Shaping a nanobody against a Chloroflexota nucleotidyltransferase domain

The target is a nucleotidyltransferase domain-containing protein from Chloroflexota, possibly just one domain of it. The site spans one face of a helix, a neighbouring strand and nearby loops. All structures and changes in binding here are computed, not measured.

Target sequence: MKNCSLSAAMDEQAIVQNIRREERKRQQLLEKRIEAAWREVEILKTRFLEIDPALRKILLFGSLGKKQVRSTNFDIDLAVKCSPDKYLQLVGVALDSDFKVDVVDLTTVNQNFRQFILQDSAVIYEQR

Starting nanobody: EVQLVESGGGLVQAGGSLRLSCVASGITIGNGLTAWYRQPPGNERDWVATIFGSSATYADSVKGRFTVSRDNAKNTLYLQMNSLEPEDTATYYCWDFANDIWGQGTLVTVSS

The predicted pose of the binder on its target:
Amino acid sequence: MKNCSLSAAMDEQAIVQNIRREERKRQQLLEKRIEAAWREVEILKTRFLEIDPALRKILLFGSLGKKQVRSTNFDIDLAVKCSPDKYLQLVGVALDSDFKVDVVDLTTVNQNFRQFILQDSAVIYEQR
Amino acid sequence: EVQLVESGGGLVQAGGSLRLSCVASGITIGNGLTAWYRQPPGNERDWVATIFGSSATYADSVKGRFTVSRDNAKNTLYLQMNSLEPEDTATYYCWDFANDIWGQGTLVTVSS
């Protein structure tokens, strides 16, 4: 009778330990994906500047920087202030990425969205 | 508990240098995106510099005078400030993008 109780407790503890191990693996995968995303942003900055040397601004916004990203399916959201005739080429570069990269033209979005981006973004590049 | 703590501010004469430190605890800065901002007295917070991966980017007003760097072993972000000018007077903050946390700031005063 008492041995059944101890065996059940050990089985439950093994289940909990397995759940915790799988959670750690998932978190490690998220961290590696986030680091890869930051490297991708660096690459995109370089390629954007090659296409448009007069590029004024690159901002990173959206969920990439939010706490406790639960999935590796996050977007890279970039807002740019670029030469008008270069915007579509920047979008084209972003479409070739292994990440889902959204590129927003900061000068053409509505004012509410622009303010949201400006208040909740990281500056990746800025030229005056 | 997650926090960023800046230090190294103080009073310095124009033309002088200071090195600011930002020590992170409860999180790992790593190769992530971190930045320095400053708030001059009576003004809004202005971007100073960003570091991520192997790249650093600077505001035009500090380019060539300030250098941002990182020591991952100490989990610390640095801002080396050279050729300081009175307009550099501000409270300097570090910011971690991924966790959206700010330090409490360190005051830099540059006298002419």

Numbering runs sequentially along each chain, without an antibody scheme. At the start, the binder's CDR2 meets the target helix at V41, E42 and K45, and hydrogen bonds to the strand backbone at V123 and I124. CDR3 lies against target L60, G65, K67 and A122. Each trial modifies the best design so far, the incumbent.

Trial 1. Where F97T is made in CDR3, the binder's predicted affinity climbs. The phenylalanine rested against target L60, G65 and A122, whereas threonine hydrogen bonds to the G65 backbone. The pose also shifts: binder F52 reaches target W38, and binder S54 loses its hydrogen bond to E42. The gain may therefore reflect more than one new bond. F97T is carried forward.

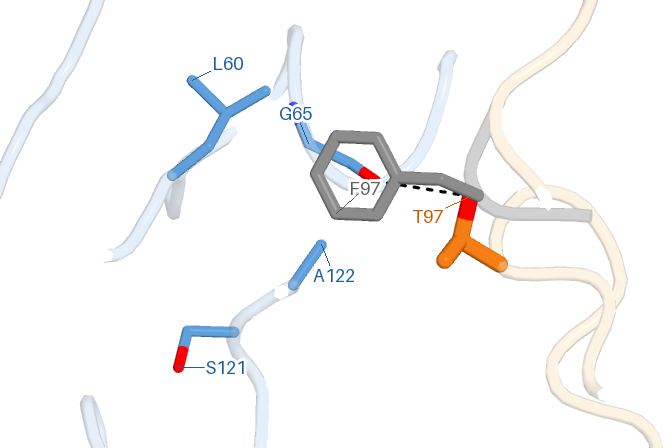
F97T beside target L60, G65, S121 and A122, with the old side chain gray, the new one orange and target residues blue. Throughout, dashed lines are the polar contacts of just the one model drawn; the text follows the consensus of the predictions, so the two can differ.

Trial 2. The G32E variant in CDR1, modelled with the target, is seemingly a much weaker binder. The glycine only grazes target W38 and K67, and with glutamate the model finds no reliable pose. The nearby lysine might seem a good partner, but the loop may need glycine's small size or backbone freedom.

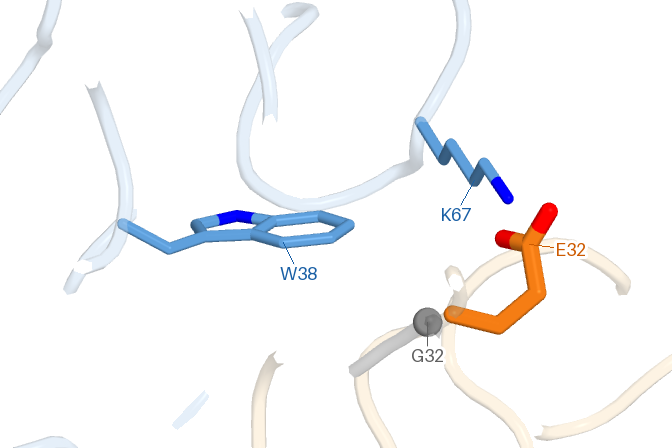
G32E with target W38 and K67.

Trial 3. In the G53Y variant, the predicted bond with the target is far weaker than in the incumbent. This CDR2 glycine brushes E35 and W38 on the target helix. With tyrosine, the binder's placement becomes uncertain, plausibly because the ring has no room.

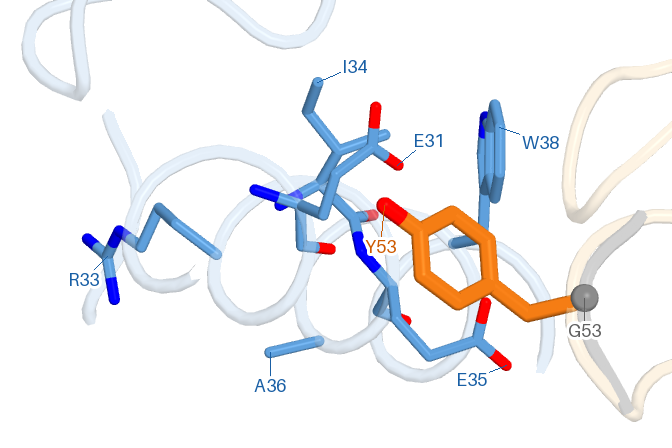
G53Y near target I34, E35 and W38.

Trial 4. Swapped into the incumbent, F52L in CDR2 sharply impairs predicted binding. The phenylalanine sits against target W38, V41 and I124, bridging helix and strand. Leucine is also hydrophobic but yields no convincing complex, suggesting that this patch needs the broad, flat ring.

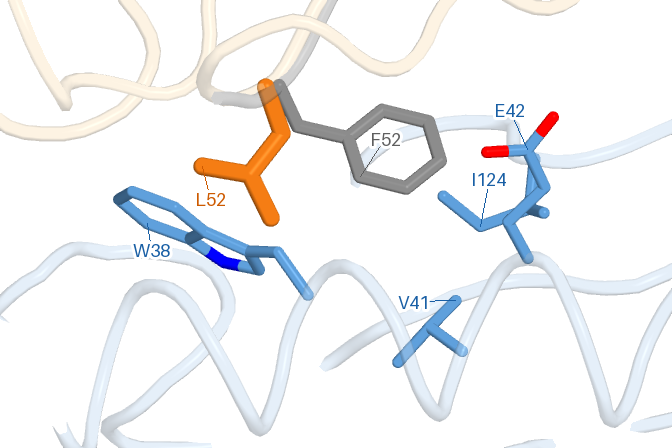
F52L among target W38, V41, E42 and I124.

Trial 5. G53W appears, in the model, to impair binding severely. Tryptophan replaces the glycine's faint contact with target E35 and W38, and the binder no longer docks convincingly. As with tyrosine, crowding against the helix is the likely cause.

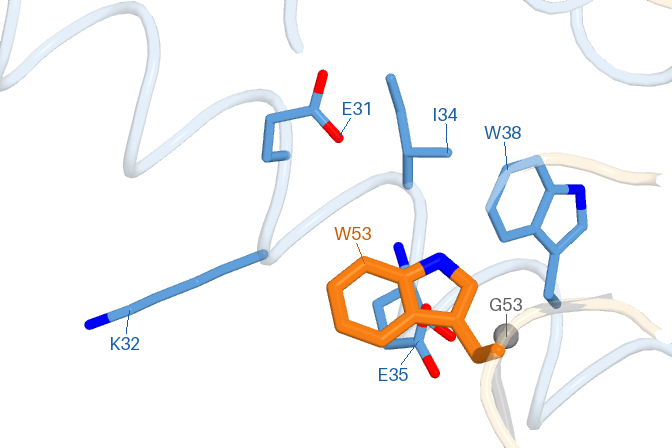
G53W near target I34, E35 and W38.

Trial 6. Where T97V is made, predicted affinity falls steeply, and no dependable pose remains. Valine has nearly threonine's shape but lacks the hydroxyl that can bond to the target's G65 backbone. It also lacks the original phenylalanine's reach, so it probably offers neither kind of grip.

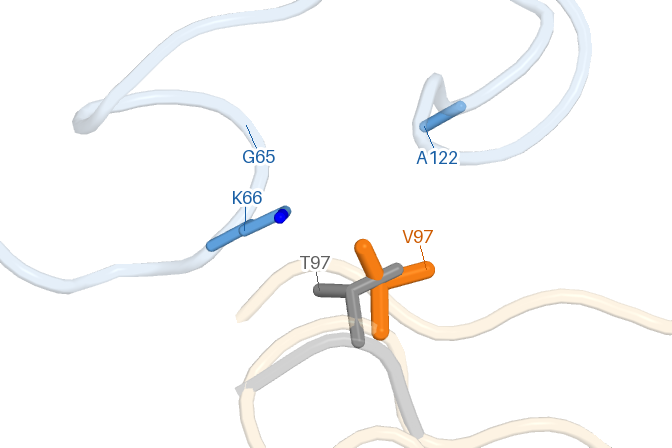
T97V beside target G65, K66 and A122.

Trial 7. The variant combining N31W in CDR1 with A98Y in CDR3 is modelled as a much weaker binder. Before the change, N31 skims target E35 and W38, and A98 skims K66. Adding rings at these marginal contacts leaves the pose unresolved, and either substitution could be responsible.

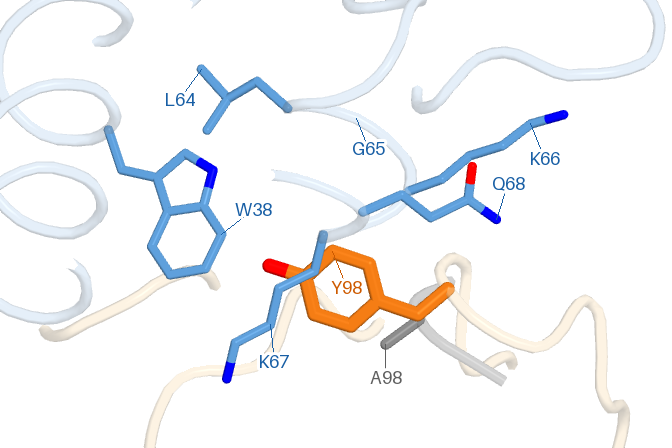
A98Y, one of the two substitutions, near target G65, K66 and K67.

Trial 8. In the S55K variant, the computed bond with the target is far weaker. This CDR2 serine rests against target E42, so a salt bridge looks possible, yet lysine gives no trustworthy pose. The same helix carries R39 and K45, which may make another positive charge unwelcome.

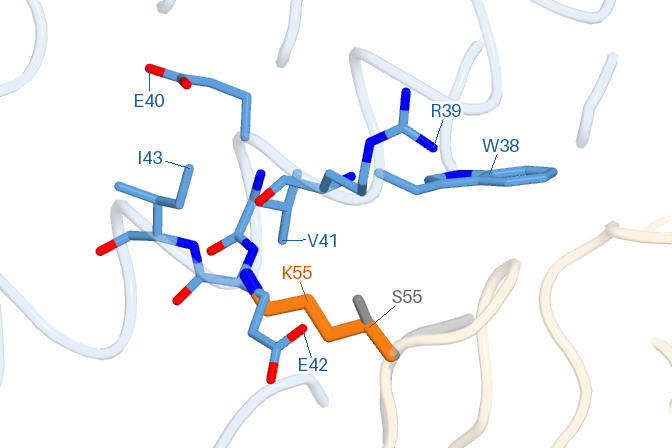
S55K near target W38, R39 and E42.

Trial 9. Introduced into the incumbent, G32P badly impairs predicted binding. The glycine's light contact with target W38 and K67 gives way to an unsettled complex. Proline restricts the backbone, and two very different replacements faring so poorly suggests that CDR1 relies on glycine here.

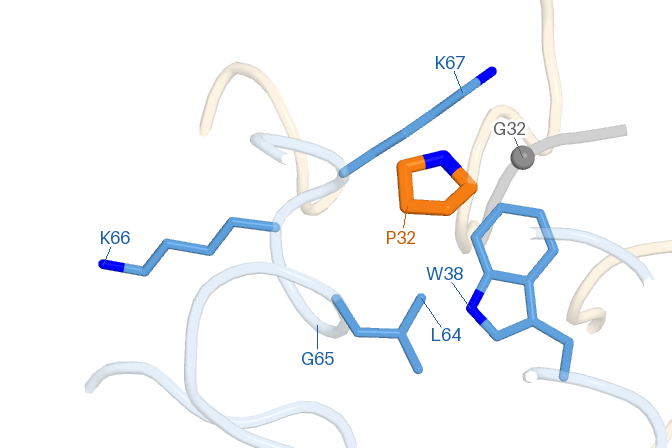
G32P near target W38, G65 and K67.

Trial 10. N31Y appears to weaken modelled binding greatly. The asparagine only just reaches target E35 and W38, yet with tyrosine the binder cannot be placed reliably. A bulky ring seems to suit this edge poorly, even with position 98 left alone.

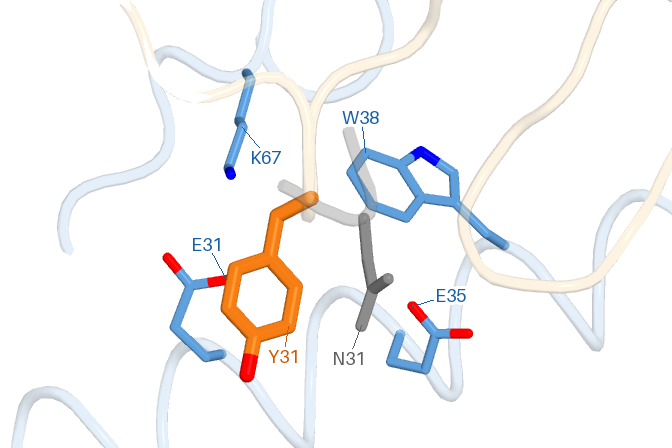
N31Y near target E31, E35 and W38.

Trial 11. Where L33W in CDR1 and S55F in CDR2 are made together, predicted affinity rises. W33 keeps the leucine's contact with target A122 and adds G65, while F55 keeps the serine's contact with E42 and adds W38. Binder T97 loses its hydrogen bond to G65, and binder T57 leaves K45. Both substitutions are carried forward, though this trial cannot apportion the credit.

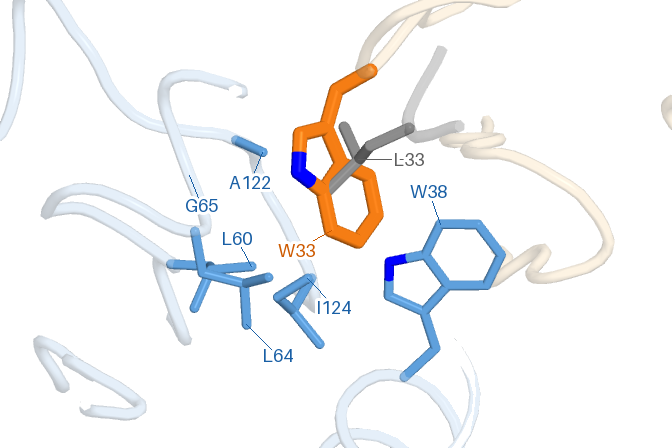
L33W, one of the two substitutions, near target W38, G65 and A122.

Trial 12. The W33L variant, modelled in the complex, is seemingly a far stronger binder. The restored leucine trades target G65 for W38 and keeps A122. The backbone of binder N31 now hydrogen bonds to W38, binder W95 meets A122, and T97 regains its bond to G65, although contacts with target Y125 and K67 go.

This new incumbent differs from the trial 1 design only by S55F. That isolates F55 as the helpful half of the previous pair, probably because its ring covers target W38.

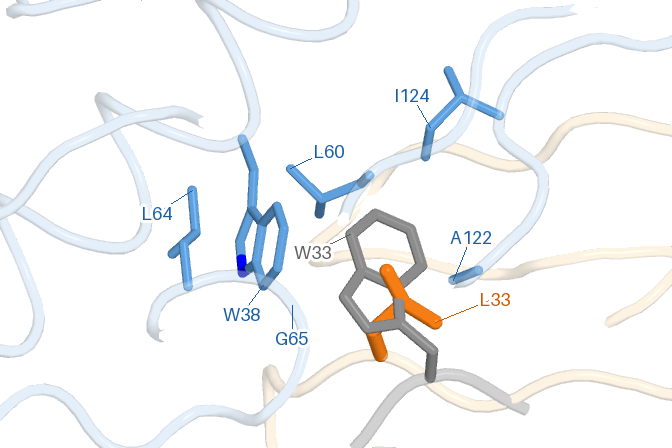
W33L near target W38, L60, A122 and I124.

Trial 13. In the T97W variant, the predicted bond with the target is stronger than in the incumbent. Threonine offered a hydrogen bond to the G65 backbone. Tryptophan nestles against target L60, F61, G65, K66, D120, S121 and A122, and hydrogen bonds to the L64 backbone. It seems to combine an aromatic ring's packing with a polar anchor, since its indole carries an NH donor. T97W is kept.

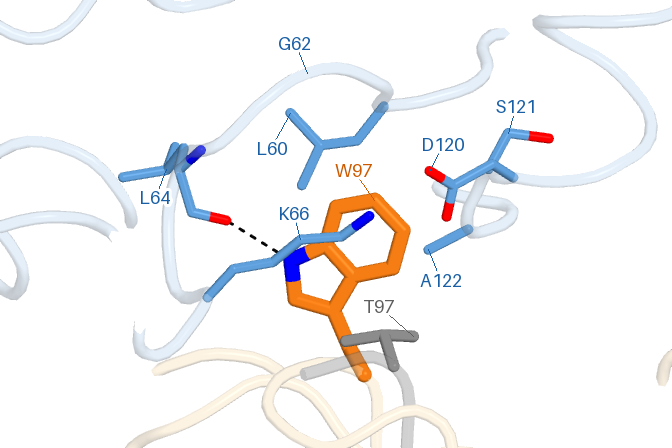
T97W among target L60, L64, K66, D120, S121 and A122.

Trial 14. Swapped into the incumbent, G53A leaves predicted binding about the same. Alanine presses on target W38, which glycine only grazed, but binder F55 loses its contact with that residue and N31 loses its backbone hydrogen bond to it. The methyl group seems to fit, with gains and losses cancelling. G53 stays.

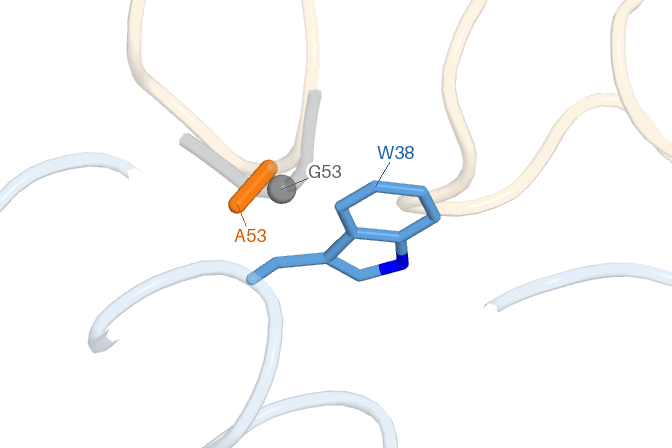
G53A beside target W38.

Trial 15. L33Y appears to impair computed binding heavily. Leucine lies between target W38 and A122, and tyrosine produces no credible pose. Tryptophan also fared worse than leucine here, so a compact aliphatic side chain seems to fit best. The contacts do not explain why the larger tryptophan still allowed a pose.

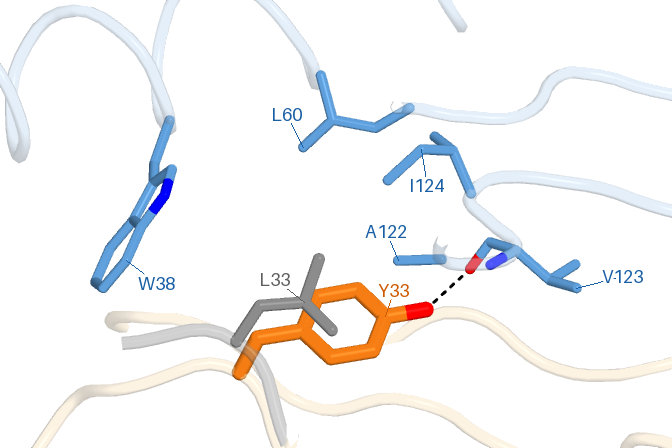
L33Y near target W38, L60, A122 and I124.

Trial 16. Where W97D and A98Y are made together, predicted affinity drops sharply. D97 forms a salt bridge and a backbone hydrogen bond with target K66, and Y98 leans on K66 and K67, which alanine scarcely reached. However, the tryptophan's broad packing and its bond to L64 vanish. Exposed contacts with lysines probably cannot replace that fit, although neither substitution is tested alone.

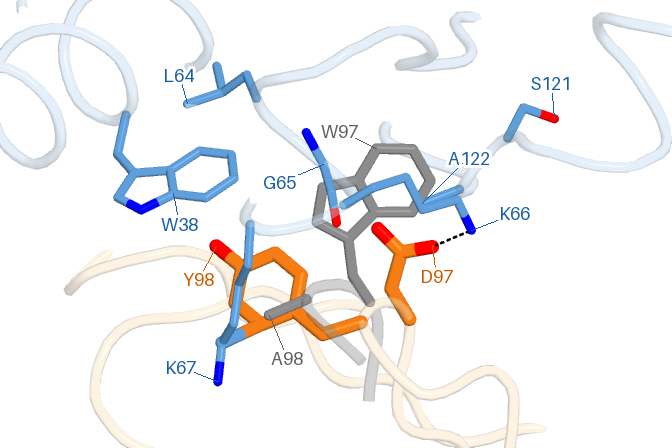
W97D and A98Y near target G65, K66, K67 and A122.

The best design overall comes from trial 13. It differs from the start by S55F and F97W, has a confidently modelled interface, and is predicted to bind far better.

Final nanobody: EVQLVESGGGLVQAGGSLRLSCVASGITIGNGLTAWYRQPPGNERDWVATIFGSFATYADSVKGRFTVSRDNAKNTLYLQMNSLEPEDTATYYCWDWANDIWGQGTLVTVSS

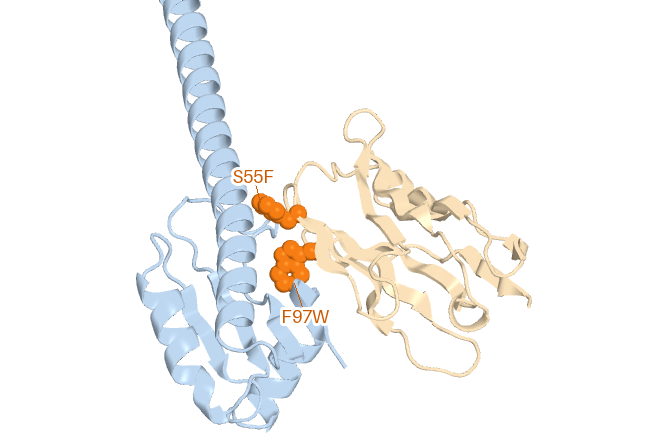
The whole final complex, with the target pale blue, the binder pale orange and side chains that differ from the start as orange spheres.

The predictions favor a binder that grips two places on this target. At the loop and strand around target L60, L64 and A122, binder position 97 does best with tryptophan, which both packs and hydrogen bonds. At the helix around target W38, they favor phenylalanines at binder positions 52 and 55, leucine at 33, and the native asparagine at 31, which ends up hydrogen bonded to target E35. Binder T50 and T57 bond to the strand backbone, with W47 and W95 packing alongside, though none of these four is varied.

The predictions also favor keeping glycine at binder position 32, and glycine or alanine at 53. They argue against large rings at 31, 33 and 53, leucine at 52 and valine at 97. Charges placed near an opposite charge on the target, as at 32 and 55, also fare poorly, so proximity alone is a weak reason to add one.